Side-chain edits in a minibinder against a DUF2653 protein

The surface this binder covers, on a DUF2653 domain-containing protein from Bacillales, has two characters. Helices and a neighboring loop present nonpolar and aromatic side chains, while the adjoining strands are rich in glutamate. The 87-residue binder meets this surface mainly through its N-terminal loop and third helix.

Target sequence: MAELIMSEQDIVNAICIDQAWKNEDLLPENVEVELIYDDDEGFSAEVEIPNQNYVLGSFDMIQSIRFYIKEVLQQDPYAASIKLLLDREEGIIASIQ

Starting binder: SPLAKQNANGAIVNMPISEEMQKKVIKMFEKVIKEEKKDKGKKDEVEGLEKALKKLKESLKKGLNYVEVTPYEVVLIKKIRAIVEAQ

Predicted starting complex, target first:
């Protein structure tokens, strides 16, 4: 796989789809996501759904990206390495190499 | 980091799907919709399925190897593809 860059919106989409897949009562458009980088804790995502808030750590964010690669892009989710990055201009992105 | 919450509302995903698989998935969508219509409590689900089906038919007519869908429609297509692949 050549390098693929997932934007903030791509990562948000991946998380929304993954969360809705895991919860039959949940539509992707009802999932709100804030991508977060912290110097001490690293990458995370605050997720808000009806009546509930929770936080996904970097491992869970990467698993949502693997789900997206496998199920949406129809590619091998383990053929490449996935890295979350804080880009100066693009914000929180993912590099898939 | 972004300062505001984001969601998938209004997002469009280009979901790769071969013409052969589009044909199979379309047939299965029609079957599932027919069965789901028997249950009046599933009106919203049927509407979602019908919207995804329309987009699949438009993609097939254009000879594309992908479909332009919302994240919700990705979930619906994935469910139907799983049924097709299990057969």
């Amino acid at each position: 796989m050549a390098e693929l860059i997932m934007s903030e919106q791509d990562i948000v989409n991946a998380i929304c789809i993954d969360q809705a897949w895991k919860n039959e009562d949940l539509l992707p458009e009802n999932v709100e996501v804030e991508l977060i980088y912290d110097d001490d804790e690293g990458f995370s995502a605050e997720v808000e759904i009806p009546n509930q808030n929770y936080v996904l750590g970097s491992f869970d964010m990467i698993q949502s990206i693997r789900f997206y690669i496998k199920e949406v892009l129809q590619q091998d989710p383990y053929a490449a390495s996935i890295k979350l990055l804080l880009d100066r201009e693009e914000g929180i992105i993912a590099s898939i190499q | 980091s972004p300062l505001a919450k984001q969601n998938a509302n209004g997002a469009i995903v280009n979901m790769p799907i071969s013409e052969e698989m589009q044909k199979k998935v379309i047939k299965m969508f029609e079957k599932v919709i027919k069965e789901e219509k028997k249950d009046k409590g599933k009106k919203d689900e049927v509407e979602g399925l019908e919207k995804a089906l329309k987009k699949l038919k438009e993609s097939l007519k254009k000879g594309l190897n992908y479909v332009e869908v919302t994240p919700y429609e990705v979930v619906l297509i994935k469910k139907i593809r799983a049924i097709v692949e299990a057969q």

Every verdict on binding comes from a predicted interface, so structures and outcomes alike are computed, not measured. Each candidate is built on and compared with the template, the best design so far, and its edits carry forward only if it becomes the new template.

Candidate 1. A8M lengthens the binder's loop residue Ala8, which rests against target Cys16 and Pro28. With A8M, predicted affinity falls. No reliable bound arrangement emerges, perhaps because a site that suits a methyl group has too little room for methionine.

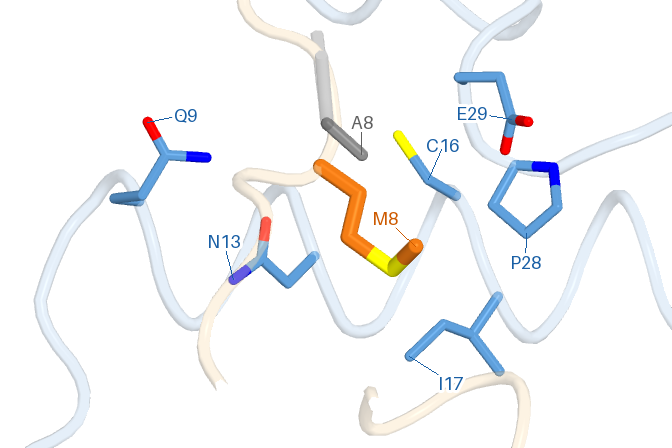
A8M, with the old side chain in gray, the new in orange, and target residues including Cys16 and Pro28 in blue. Here and below, any dashes link polar atoms that lie close in one sampled model; some don't hold up in repeat predictions, and the text doesn't count them.

Candidate 2. A11M changes another binder loop alanine, which only grazes target Asn13. As long as A11M is included, the binder is expected to underperform the template. Its placement becomes uncertain, and the faint original contact does not explain why.

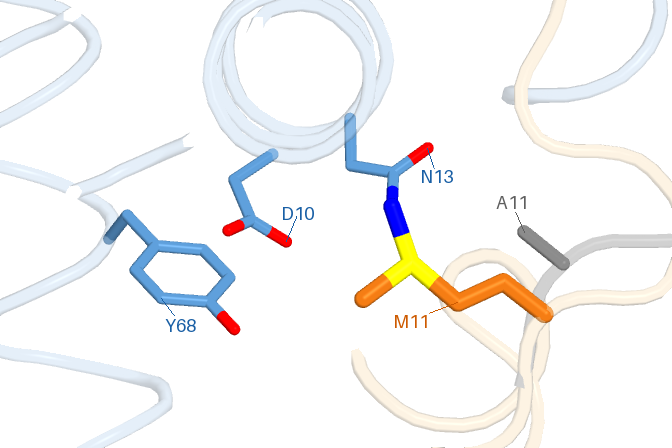
A11M beside target Asp10, Asn13 and Tyr68.

Candidate 3. M15F puts an aromatic ring on the binder's first strand, where Met15 lightly brushes target Glu71 and Val72. Owing to M15F, the modelled complex weakens. The new contacts cannot be trusted, but a rigid ring may fit less easily than flexible methionine.

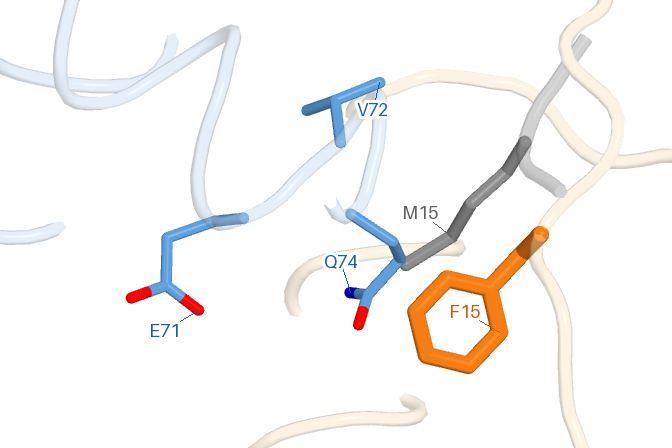
M15F near target Glu71, Val72 and Gln74.

Candidate 4. Q6K/P71G alters the binder's loop and third helix. Gln6 lies against target Val12 and shares a backbone hydrogen bond with target Val33, while Pro71 sits on target Ile17 and Pro28. The computed result is weaker binding, without a dependable pose. Glycine removes proline's packing surface and rigidity, a plausible cost, though the lysine could also contribute.

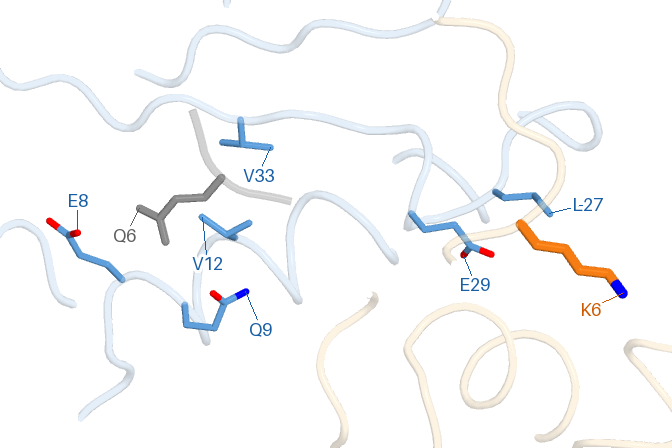
Q6K, with the variant laid onto the template's pose, near target Val12 and Val33.

Candidate 5. N7Y/K78W introduces two large aromatics. Binder loop residue Asn7 makes a backbone hydrogen bond to target Gln9 and touches target Glu32. On the third helix, Lys78 lies along target Trp21, Phe67 and Glu71, forming a salt bridge with the last. For predicted binding, the pair is harmful. The binder has no clear placement, and either ring might crowd its site.

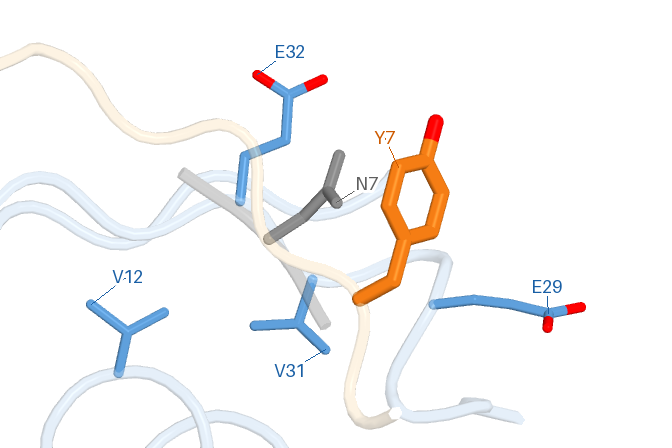
N7Y among target Val12, Glu29, Val31 and Glu32.

Candidate 6. L3I moves a side-chain branch in the binder's loop, where Leu3 scarcely reaches target Glu34. This edit has an essentially neutral influence on predicted binding. Isoleucine makes the same marginal contact, suggesting that little depends on the branching here.

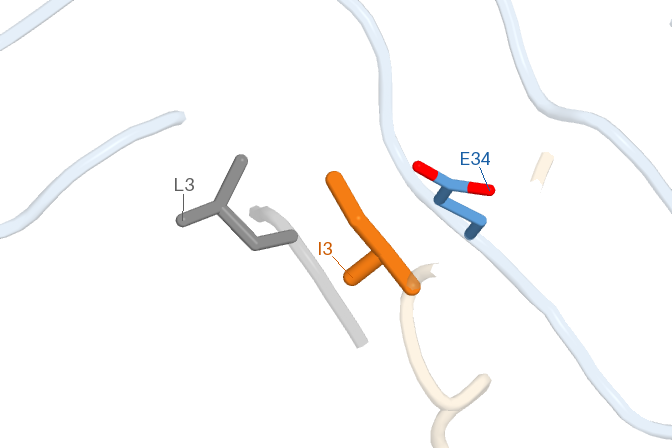
L3I beside target Glu34, with the old binder laid onto the new pose.

Candidate 7. N7Y/Y72Q again replaces binder Asn7, the partner of target Gln9 and Glu32, along with third-helix Tyr72, which covers target Leu27 and Pro28. With both edits, predicted affinity falls. The pose is unresolved. Losing aromatic cover over nonpolar residues could be costly, but N7Y appears in both weakened pairs and is also suspect.

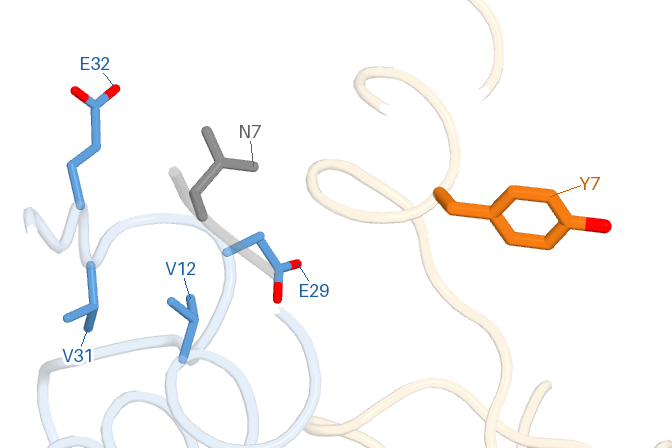
N7Y, with the variant laid onto the template's pose, near target Val31 and Glu32.

Candidate 8. A82K extends Ala82, a residue on the binder's third helix with no consistent target contact. As long as A82K is included, the binder is predicted to outbind the template. Lys82 reaches target Trp21, and binder Val74 gains contact with target Val72. Lysine's long aliphatic stem and positive tip both suit an aromatic ring, which probably explains the gain. This candidate becomes the template.

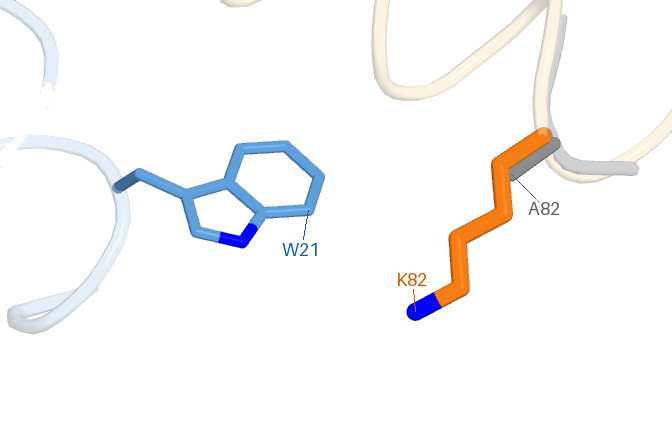
A82K beside target Trp21.

Candidate 9. P71V/K79W edits the binder's third helix, where Pro71 meets target Ile17 and Pro28, and Lys79 leans on target Trp21. Owing to this pair, the modelled complex weakens greatly. No trustworthy pose remains. Valine may fail to reproduce proline's shape, or tryptophan may crowd the target's own ring.

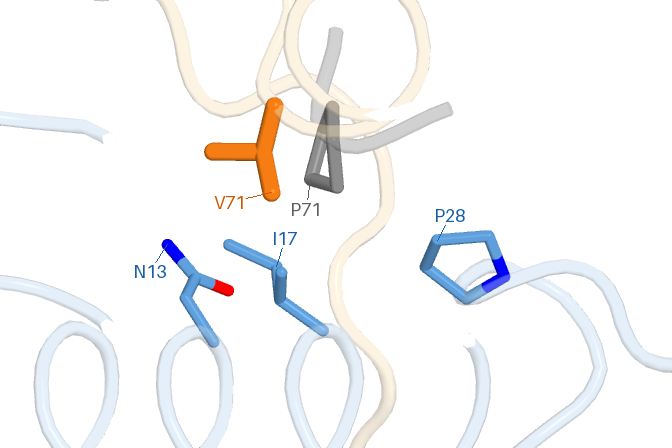
P71V near target Asn13, Ile17 and Pro28.

Candidate 10. L3M/N9V changes two binder loop residues: Leu3, which has no lasting contact in this template, and Asn9, which rests on target Glu29. Computed binding is much weaker, and the binder's position is uncertain. Branched, nonpolar valine may suit this loop and its acidic neighbor poorly, although neither edit is tested alone.

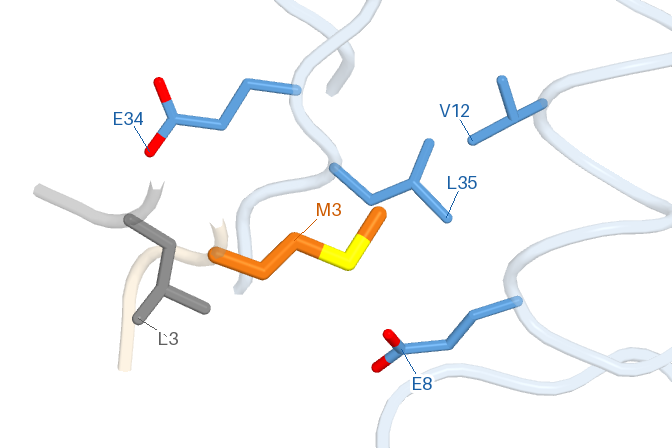
L3M near target Glu8, Val12, Glu34 and Leu35.

Candidate 11. A4N/K78L replaces binder loop residue Ala4, which lacks a steady contact, and Lys78, which lies against target Trp21 and Phe67 and pairs with target Glu71. For predicted binding, the combination is highly beneficial. Leu78 keeps all three neighbors without the salt bridge, while Asn4 just brushes target Val33 and Glu34. Binder Arg81 now forms a salt bridge with target Glu71, and target Glu29 gains packing from binder Ala8 and a backbone hydrogen bond from binder Tyr72. Leucine plausibly covers the aromatic patch without the cost of burying a charge, but the credit belongs to the pair. This candidate becomes the template.

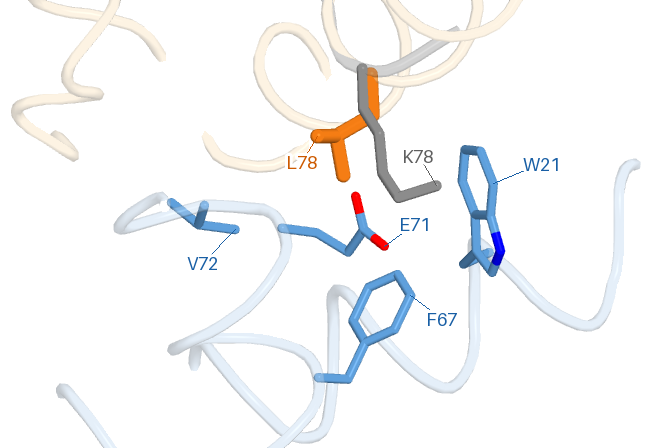
K78L among target Trp21, Phe67, Glu71 and Val72.

Candidate 12. K5Q/V13A neutralizes binder loop residue Lys5, which spans target Glu32, Val33, Glu34 and Glu46, and trims first-strand Val13, which skims target Asn13, Tyr68 and Val72. Together these edits disfavor predicted binding. Gln5 makes only faint contacts, and Ala13 merely grazes target Tyr68. Binder Gln6 also loses its packing against target Val12, and binder Tyr72 its hydrogen bond to target Glu29. Lost charge attraction, lost bulk, or both may loosen the fit.

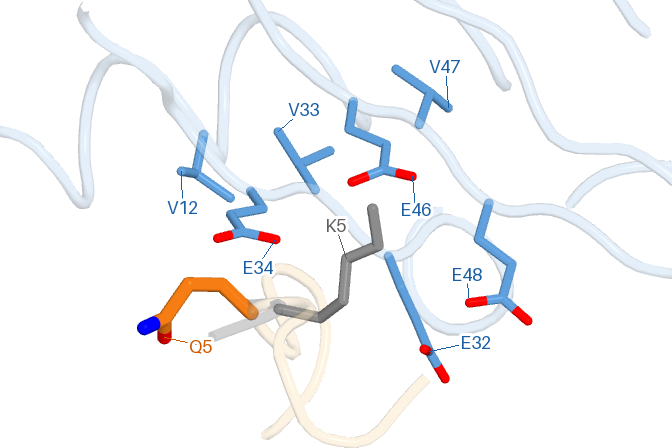
K5Q facing target Glu32, Val33, Glu34 and Glu46.

Candidate 13. A8L/P71M enlarges two binder residues that both touch target Pro28 and Glu29, with Ala8 also meeting target Cys16, and Pro71 target Ile17. With these edits, predicted affinity falls sharply. The pose shifts: both new side chains meet target Asn13 and Ile17, with Leu8 keeping target Pro28 and Met71 reaching target Tyr68. The binder's loop gains other contacts, but its Lys5 leaves target Glu32, Val33 and Glu34. Added bulk probably displaces the binder, consistent with A8M.

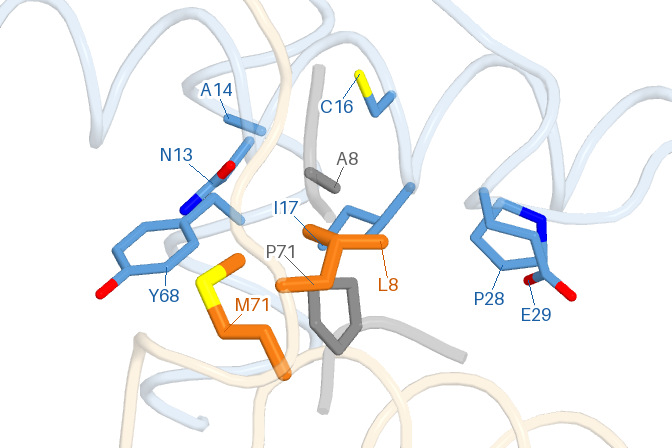
A8L/P71M among target Asn13, Cys16, Ile17, Pro28 and Tyr68.

Candidate 14. K5Q/L78M replaces binder Lys5, on the target's acidic strands, and Leu78, against target Trp21, Phe67 and Glu71. With this pair included, the binder is expected to track the template closely. Gln5 retains only target Glu32, while Met78 keeps all of leucine's partners. Methionine seems an adequate nonpolar substitute. The result also casts suspicion on V13A in candidate 12, unless L78M masks a cost of K5Q.

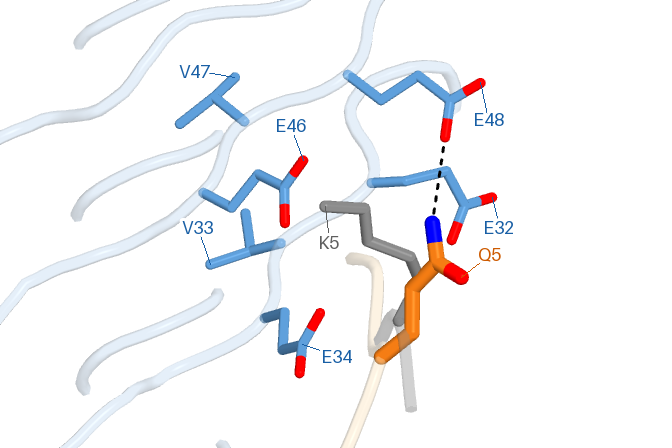
K5Q near target Glu32, Glu34, Glu46 and Glu48.

Candidate 15. K82R exchanges positive side chains at binder Lys82, which in this template touches target Trp21 and forms a salt bridge with target Glu71. The modelled complex stays about as strong as before. Arginine preserves both interactions, suggesting that reach and charge matter more than the exact group.

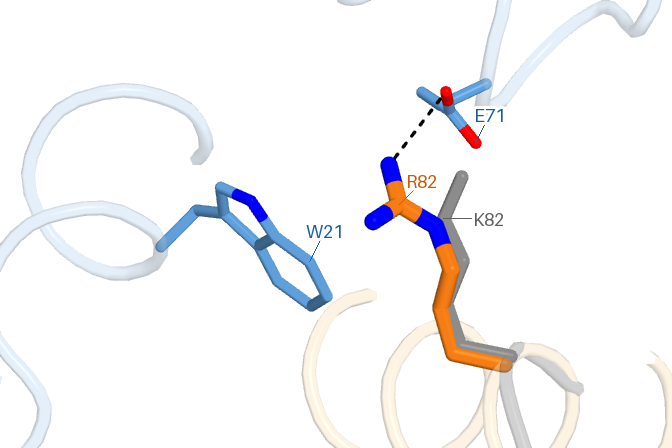
K82R beside target Trp21 and Glu71.

Candidate 16. Q6Y replaces binder loop residue Gln6, which hydrogen-bonds to target Glu8, touches target Val12 and pairs backbones with target Val33. Computed binding is essentially unaltered. Tyrosine keeps these interactions and adds packing against target Glu8, but binder Lys5 loses target Glu32 and Val33, possibly cancelling the gain.

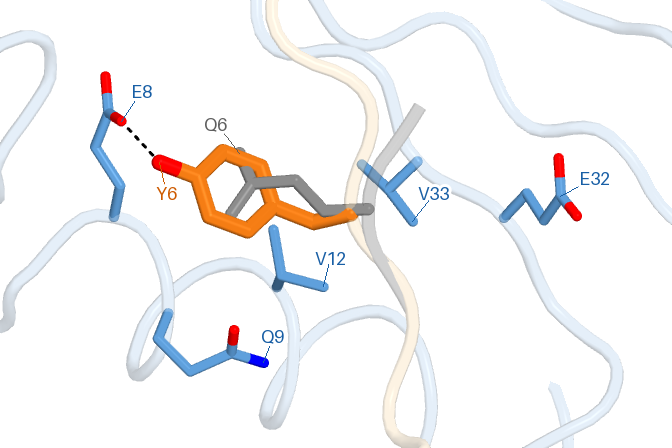
Q6Y among target Glu8, Val12, Glu32 and Val33.

The best design overall is candidate 11, which carries A4N/K78L/A82K and is predicted to bind far better than the start.

Final binder: SPLNKQNANGAIVNMPISEEMQKKVIKMFEKVIKEEKKDKGKKDEVEGLEKALKKLKESLKKGLNYVEVTPYEVVLILKIRKIVEAQ

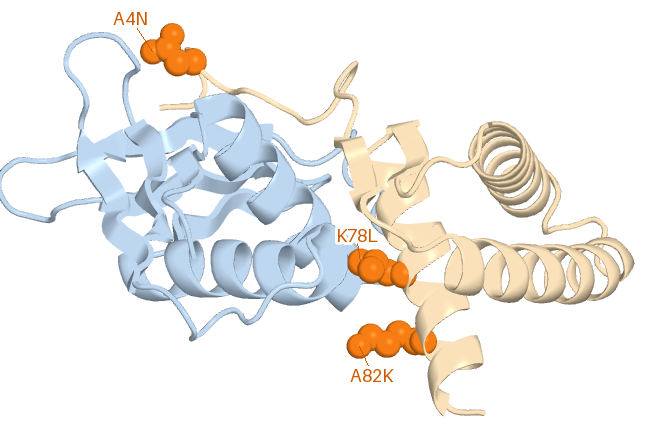
The final complex, with the target pale blue, the binder pale orange, and the side chains changed by A4N/K78L/A82K as orange spheres.

The predictions favor a binder whose third helix covers the target's nonpolar patch and offers positive charge beside it. That means leucine or methionine at binder position 78 against target Trp21 and Phe67, lysine or arginine at 82 reaching target Trp21 and Glu71, and Arg81 pairing with that same glutamate. Binder Val74 and Val75 cover target Ile17, while compact Ala8 and Pro71 join aromatic Tyr72 around target Pro28. In the binder's loop, positions 6 and 7 supply backbone hydrogen bonds, with glutamine or tyrosine accepted at 6, and Lys5 faces the acidic strands, though its charge may be dispensable.

The predictions disfavor methionine at binder positions 8 and 11 and phenylalanine at 15, so a light contact is no promise of spare room. Replacing binder Asn7, Asn9, Val13, Pro71, Tyr72 or Lys79, or placing tryptophan at 78, also looks risky, although that evidence comes only from paired edits.